# Substitutions in a minibinder against cytochrome c-type biogenesis protein H

The starting design was a 75-residue minibinder directed at a bacterial cytochrome c-type biogenesis protein H Ig-like domain-containing protein. All structures and binding outcomes here were computed, not measured in the lab.

Target: MKRVVGVTLLAALAVGGWQAWNWVAGGFRLSGTVLVSNRFQKRLETPNMVMFVTAANTGGVPVAVKKFVNPTFPLDWTMAPEDMILPGRDWDGTLDVRVTVNSHGKVGEVRPGDLLGEHRHPVHSGDRSVDVVIDAEAP

Starting design: MSAFARYFIRDPNQEVLIVLDRRERSLRVRFRPGGEDLVYDSGPAPAVTDESTEAAARKLRDYFFADDAEIEYED

Co-folded model of the target and the binder:
């Protein structure tokens, strides 16, 4: 009897802990690292640069954006529910991740000279190795 | 209270229309950056509310549009 009660209590605590963890971690999550190609390393040592990590759905609409002021590289980043623009669970489909770096502070207006990078594969919420290399310049 | 609410934001380069369906609790977005038409539909979701839709409109304005862009609301 004592062993059966002890095993049941431990199992209940383990299930309860697992459920609490899943509840906390159940929202939108992405993470990865932003790297810089050698071509652009000096450009990104300039002060007053702003970096944006943007997750967009298959229709190209941004569902989440995160801003980093004066970024230093390599930059480890995470996105969480507070970084979402659009409400609901519309992020649990396929997403594309892009990075922009500029001095004007807007993600939607790409100007000549803005630096760009993208993750080469579609991702889903929960992916942890969403790495982006800044390797392009807007024409 | 209408069945729909609309948020419209524009500047010289781009525009967005956000339509909240209050009965379905769904959000539809038409975003035209540089004239390209991008479309999003949330489907029904409990998190789609008047408050969360207004917050979405403000974030879209703040991130993507000129600082003086106005959010036009129609109920």
């Amino acid at each position: 009897m004592k062993r059966v009660v002890g095993v049941t209590l431990l199992a209940a605590l383990a299930v309860g802990g697992w459920q609490a963890w899943n509840w906390v971690a159940g929202g939108f999550r992405l993470s990865g690292t932003v790297l810089v190609s050698n071509r652009f390393q000096k450009r990104l040592e300039t002060p007053n640069m702003v970096m944006f990590v943007t997750a967009a759905n298959t229709g190209g609409v941004p569902v989440a954006v995160k801003k980093f002021v004066n970024p230093t590289f390599p930059l480890d980043w995470t996105m969480a529910p507070e970084d979402m623009i659009l409400p609901g669970r519309d992020w649990d489909g396929t997403l594309d991740v892009r990075v922009t770096v500029n001095s004007h502070g807007k993600v939607g207006e790409v100007r000549p000279g803005d630096l760009l990078g993208e993750h080469r594969h579609p991702v889903h919420s929960g992916d942890r190795s969403v790495d982006v290399v800044i390797d392009a310049e807007a024409p | 209270m209408s069945a729909f609410a609309r948020y419209f934001i524009r500047d010289p380069n781009q525009e967005v229309l956000i339509v909240l369906d209050r009965r379905e609790r769904s959000l539809r977005v038409r975003f035209r950056p540089g004239g390209e038409d991008l479309v999003y539909d949330s489907g029904p979701a409990p998190a789609v509310t008047d408050e969360s839709t207004e917050a979405a409109a403000r974030k879209l304005r703040d991130y993507f549009f000129a600082d003086d862009a106005e959010i036009e609301y129609e109920d």

The binder sat on a site made mostly of loops. On its third and fourth strands, L27, V29, F31, L38 and Y40 covered target G59–P62, L86, P87 and D90. Its helix lay along target I85–P87, with Y63 and F64 reaching a hydrophobic patch formed by target F52, P62, V65 and V107. Nearby, binder D67 made a salt bridge with target K106.

Each variant was built on the best design so far, called the template, and compared with it.

## F65→W

F65→W was predicted to be neutral. Binder F65, in the loop after the helix, had hydrogen-bonded to target K106 through its backbone, whereas tryptophan only grazed that lysine. Binder Y63 also lost its packing against target V107. The larger ring found no new surface to cover, and the template was kept.

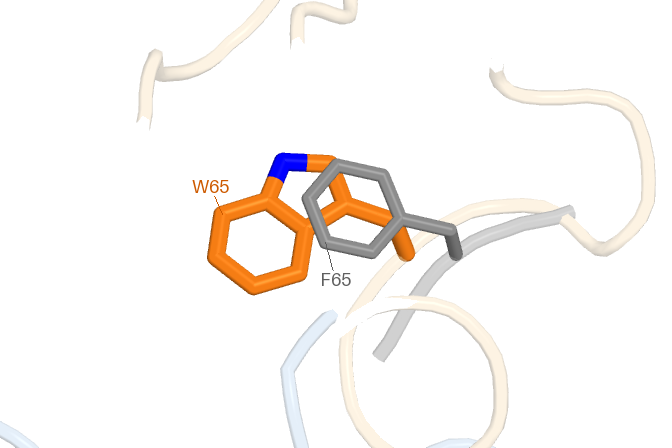
F65→W, with no target residue near enough to draw; close-ups show old side chains in gray, new ones in orange and target residues in blue. In every panel, a dashed line is a polar contact in that particular model; the discussion ignores those that don't recur across predictions.

## Y40→W/Y63→M

The predicted outcome for Y40→W/Y63→M was a loss against the template. On the fourth strand, tryptophan kept target L86 but traded V61 and D90 for W91. On the helix, methionine retained target F52 and V65 and the backbone hydrogen bond to V107, but stopped packing against V107. Both tyrosines may have fitted their surroundings better, though either substitution could have caused the loss.

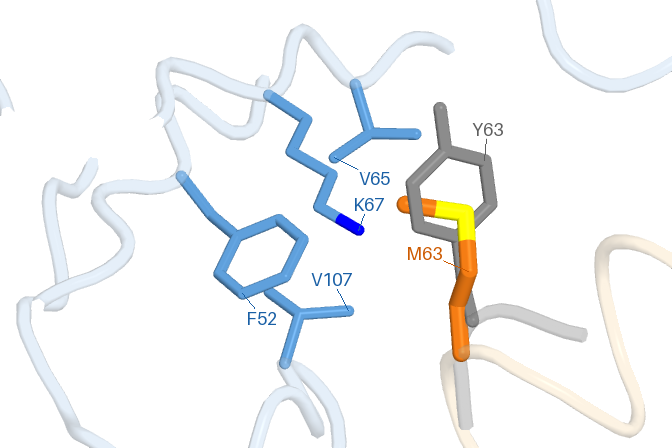
Y63→M beside target F52, V65, K67 and V107.

## A56→L/Y63→W

A56→L/Y63→W was expected to fall far behind the template. Binder A56 had rested against target L86, and Y63 against F52, V65 and V107. The variant could not be placed reliably, so its contacts were unknown. Enlarging two helix residues that already touched the target may have crowded the interface.

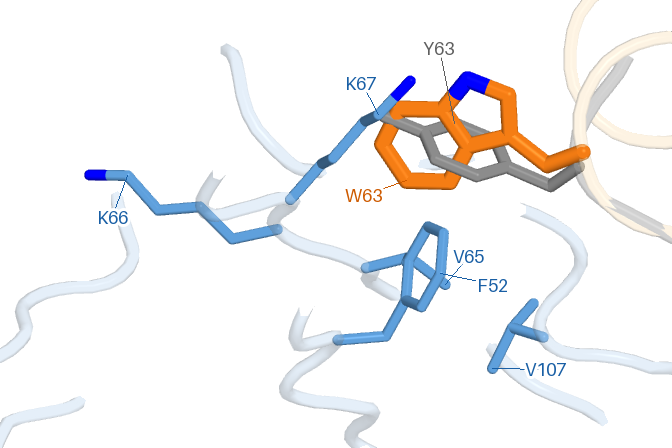
Y63→W, laid onto the earlier design's pose, near target F52, V65, K66, K67 and V107.

## Q14→N/F31→W

Q14→N/F31→W scored as a predicted gain and became the template. Binder Q14, on the second strand, had only brushed target G108, and asparagine made no lasting contact. On the third strand, tryptophan packed against target P62 as phenylalanine had, while binder Y40 gained target V63. Proline stacks well on aromatic rings, so the broader indole may have helped, but it was not tried alone.

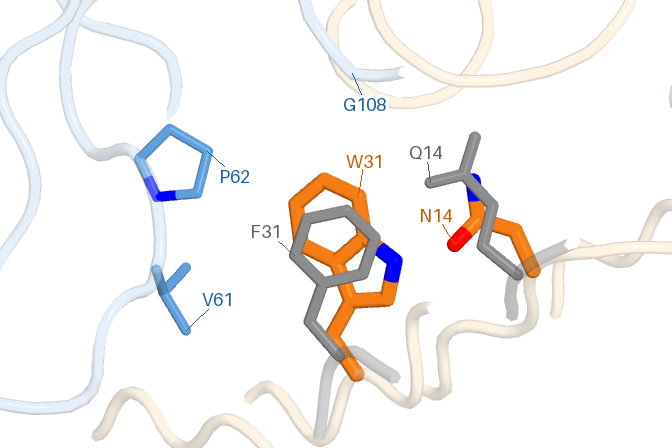
F31→W and Q14→N with target V61, P62 and G108.

## S42→N/V48→E

For the loop substitutions S42→N/V48→E, the computed result was a loss. Binder S42 had skimmed target P87–R89, and asparagine packed on L86 instead. Binder V48 had sat against target P87, which glutamate hardly reached; a charged side chain is generally a poor cover for a proline ring.

New hydrogen bonds ran from binder N14 and K59 to the backbone of target G108 and E82, respectively. However, binder L38 left target G60, and binder Y40 lost both its packing on D90 and a hydrogen bond to the P87 backbone.

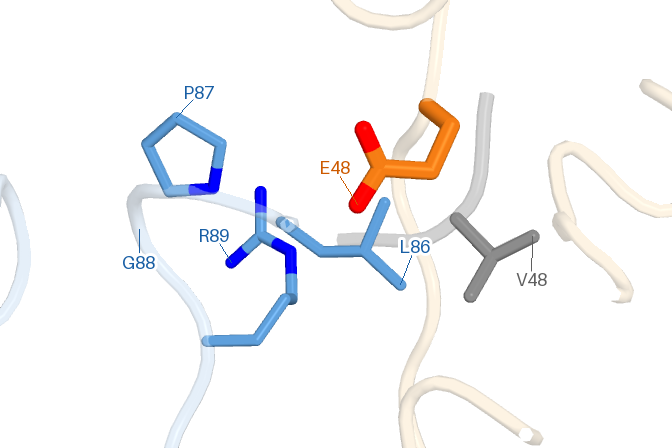
V48→E next to target L86, P87, G88 and R89.

## A55→R/K59→E

A55→R/K59→E came out ahead in the prediction and was carried forward. Helix position 55 made no stable target contact with either side chain. Binder E59 still packed on target I85 but lacked the lysine's hydrogen bond to the M84 backbone. Binder V39 gained a backbone hydrogen bond with target G59, binder L60 picked up target L86, and binder F64 lost target I85.

R55 and E59 lay a turn apart, where opposite charges can stabilize a helix. That might explain the gain, which their own target contacts did not.

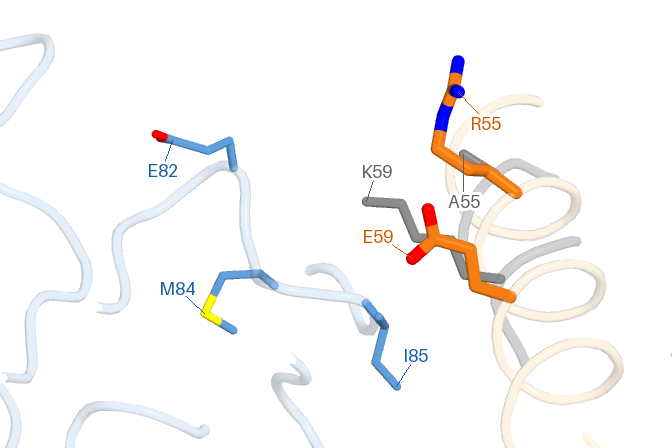
K59→E and A55→R with target E82, M84 and I85.

## Y63→T/F64→K

Y63→T/F64→K registered a large predicted loss. These neighboring rings on the binder helix had together covered target F52, P62, V65, I85, V107 and G108. With threonine and lysine, no dependable binding pose emerged. A short polar residue and a charged one were probably unable to bury so much nonpolar surface.

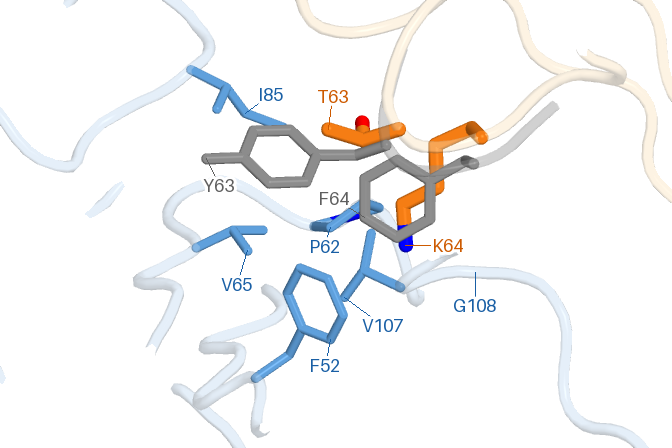
F64→K and Y63→T among target F52, P62, V65, I85, V107 and G108.

## S52→L/A66→P

Relative to the template, S52→L/A66→P was a modelled loss. Leucine at helix position 52 packed on target P87, as serine already had. In the loop after the helix, proline just touched target K106, where alanine had made no regular contact. Binder L60 lost target L86. Extra bulk or a stiffer loop may have shifted the helix, but the two effects could not be separated.

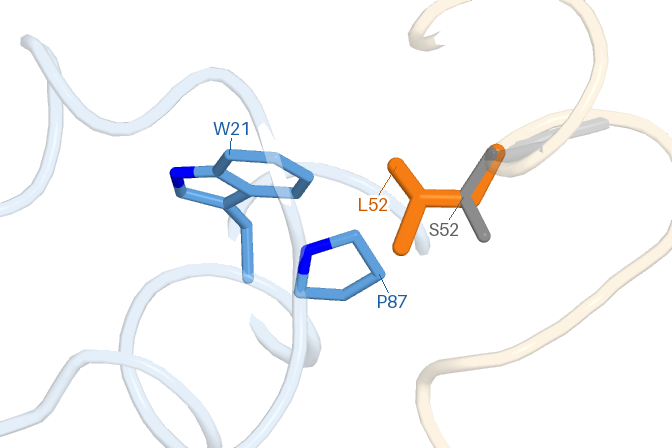
S52→L near target W21 and P87, with the old binder laid onto the new pose.

## L60→F

L60→F was expected to outperform the template and replaced it. Leucine at this helix position had packed on target L86, whereas phenylalanine lay against target V61. Binder A45, Y63 and F64 gained packing on target G88, V107 and I85, respectively. Binder F64 left target V65, and the backbone hydrogen bonds of binder V39 and Y63 to target G59 and V107 disappeared.

As the only substitution, phenylalanine could be credited with the gain. Its broad, rigid ring probably suited the space between the target's loops better than leucine did.

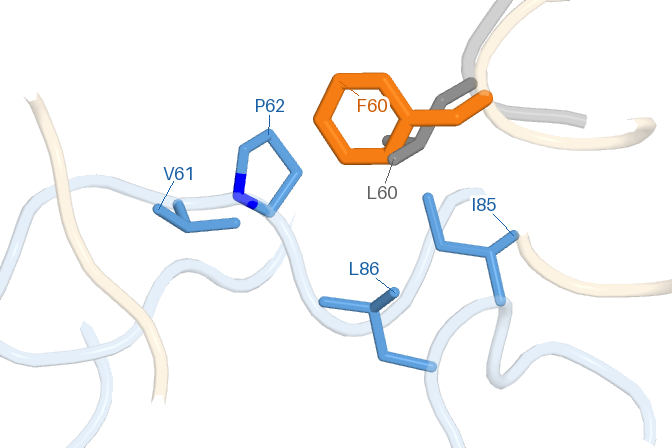
L60→F with target V61, P62, I85 and L86.

## S42→A/F60→M

The prediction for S42→A/F60→M was a large loss. Methionine gave up target V61 for L86, the contact leucine had made, and alanine in the binder loop only skimmed target P87 and G88. Binder V29 and A45 came off target L86 and G88, and the backbone of binder V39 lost a hydrogen bond to target N57. This fitted a preference for a ring at position 60, although removing the serine hydroxyl may also have mattered.

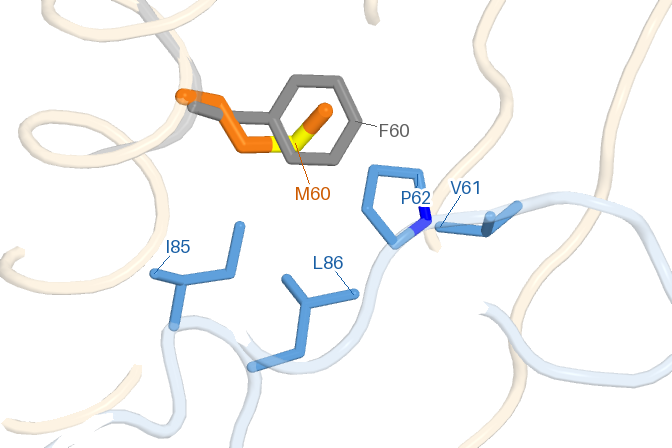
F60→M with target V61, P62, I85 and L86.

## L38→I

L38→I alone gave a predicted loss. On the fourth strand, isoleucine kept target G60 and added V61. However, binder F60 lost that same valine, and binder V39 lost its backbone hydrogen bond to target N57. Isoleucine branches closer to the backbone than leucine, which may have disturbed both contacts.

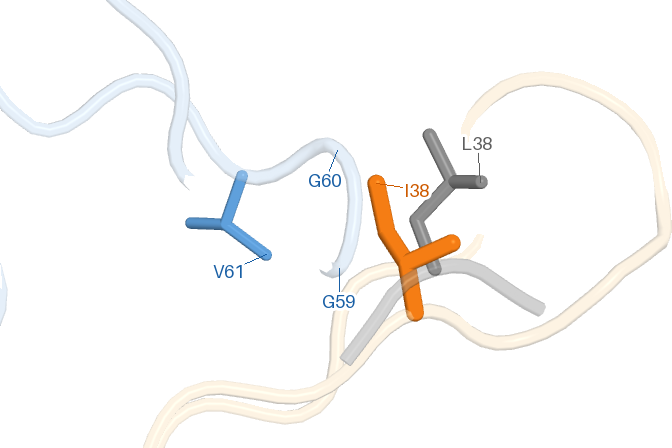
L38→I against target G59, G60 and V61.

## S42→R/F65→A

S42→R/F65→A finished far below the template in modelled binding. Arginine hydrogen-bonded to the backbone of target P87, which serine had only grazed, and alanine preserved the bond from the binder backbone to target K106. Binder N13, Y40 and F60 gained contacts with target E109, W91 and P62, respectively.

Binder V29, V39 and Y40 meanwhile lost target L86, N57 and V63. The long arginine may have displaced the strands, or the F65 ring may have supported the binder's own fold.

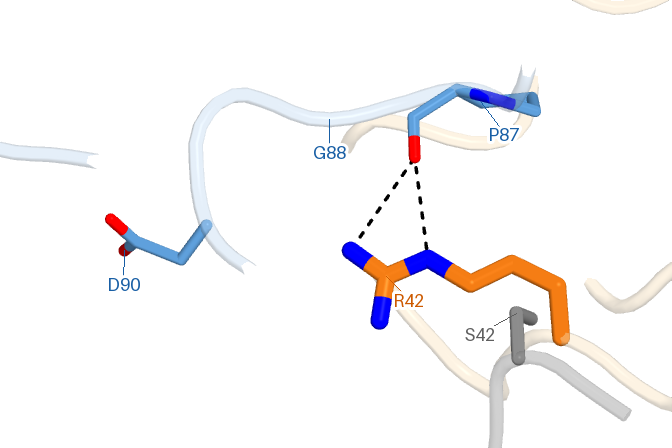
S42→R near target P87, G88 and D90.

## S52→A/D62→E

S52→A/D62→E was expected to be about level with the template, which stayed in place. Both helix positions kept their roles: alanine packed on target P87, and glutamate hydrogen-bonded to target K106 through its backbone. Neither contact appeared to need the original side chain. Binder F60 gained target I85 and binder Y63 regained its backbone bond to target V107, while binder A45 left target G88.

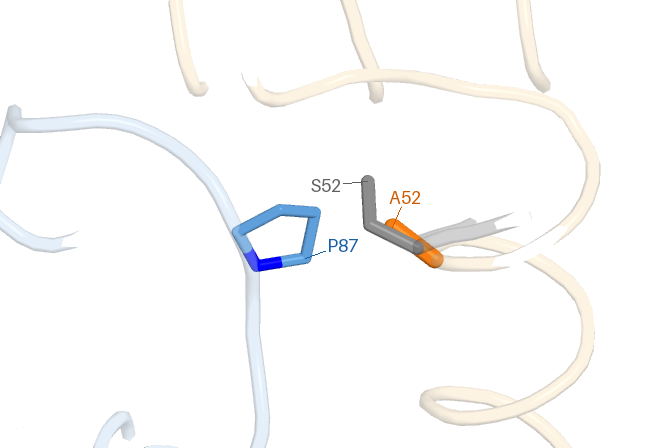
S52→A beside target P87.

## E51→A

The computed verdict on E51→A was neutral. Neither glutamate nor alanine at this helix position held a contact with the target, so removing the charge apparently mattered little. The substitution was not kept.

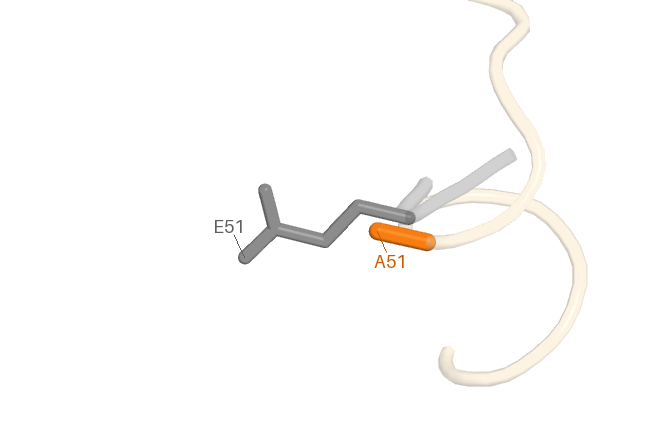
E51→A, with no target residue within drawing distance.

## Y63→I/F65→V

For Y63→I/F65→V, the predicted outcome was a loss. Binder Y63 had packed on target F52, V65, I85 and V107, with a backbone hydrogen bond to G108. Isoleucine kept only target V65, and the new loop valine merely brushed target K106. Binder W31 and F64 gained target G108 and V65, while binder E59 lost target I85. Hydrophobicity alone seemed insufficient at position 63, although the valine may have contributed.

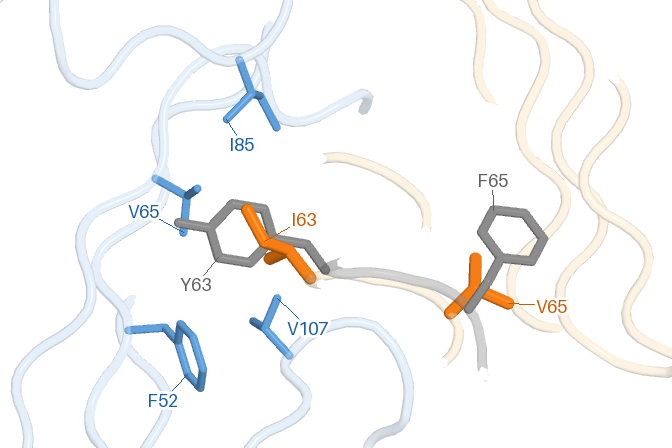
Y63→I and F65→V with target F52, V65, I85 and V107.

## G34→N/A47→D

G34→N/A47→D was predicted to beat the template and took its place. Binder loop position 34 had no persistent target contact before or after. In the loop preceding the helix, A47 had lightly touched target P87 and G88; aspartate packed on P87 and hydrogen-bonded to the G88 backbone. Binder V39 and Y63 regained backbone bonds with target G59 and V107, while binder A45 left G88.

A short carboxylate is well suited to an exposed backbone amide, making D47 the likelier contributor, though it was not isolated.

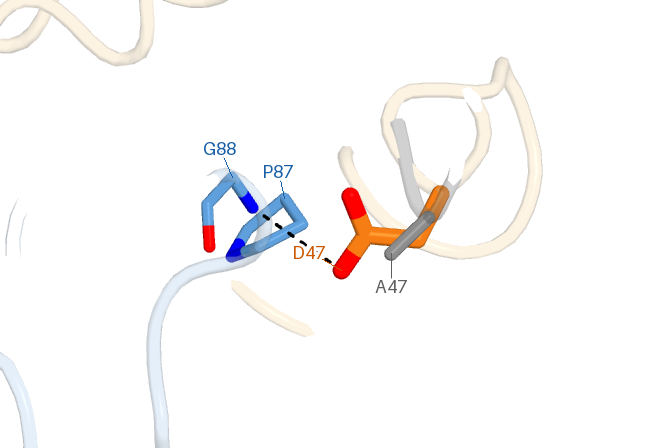
A47→D beside target P87 and G88.

## W31→N/V48→H

W31→N/V48→H scored as a large predicted loss. Binder W31 and V48 had covered target P62 and P87, respectively, and the variant had no trustworthy pose. Putting more polar side chains against both prolines probably removed useful nonpolar packing, though the share of each was unknown.

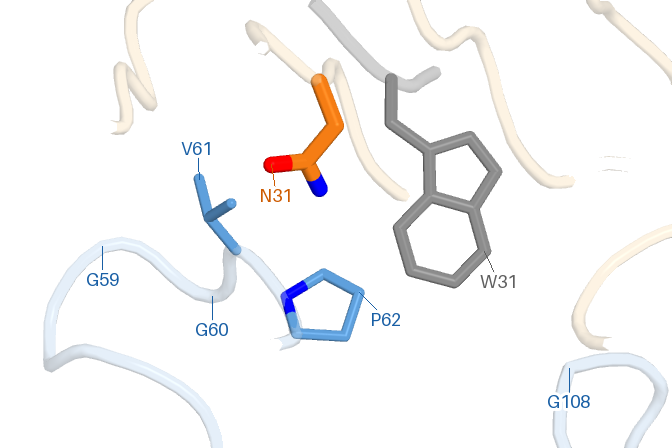
W31→N near target G59, G60, V61, P62 and G108.

## Final design

The best design overall carried Q14→N/F31→W/G34→N/A47→D/A55→R/K59→E/L60→F. It was predicted to bind far better than the starting design, with a confidently modelled interface.

Final sequence: MSAFARYFIRDPNNEVLIVLDRRERSLRVRWRPNGEDLVYDSGPAPDVTDESTERAAREFRDYFFADDAEIEYED

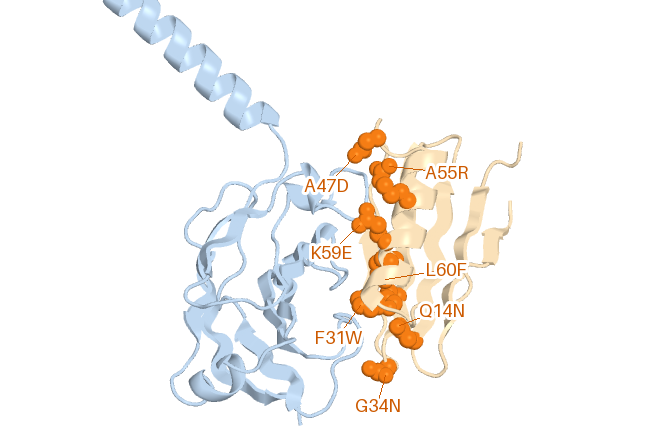
The final complex, with the target in pale blue, the binder in pale orange and side chains that differ from the start as orange spheres.

## What the target wants from a binder

The predictions favored aromatic cover for the target's nonpolar surface. Binder W31 lay on target P62, Y40 on V61, V63 and L86, and F60 on V61. Binder Y63 and F64 together spanned target F52, P62, V65, I85 and V107. The phenylalanine at position 60 had the most direct support, and every variant that replaced Y63 fared worse, although each carried a second substitution.

Around these rings, the favored design kept aliphatic binder residues: L27 and V48 on target P87, V29 on L86, and L38 on G60. Polar contacts completed the site. Binder D47 bonded to the target G88 backbone, the backbone of binder V39 to target N57 and G59, and binder D67 paired with target K106.

The predictions argued against isoleucine at binder position 38. Less firmly, since the evidence came from paired substitutions, they disfavored polar replacements at 31, 48, 63 and 64, extra bulk at 52 and 56, and any of the replacements tried for S42. New contacts tended to bring no predicted benefit when the binder's strands lost their existing hold on the target.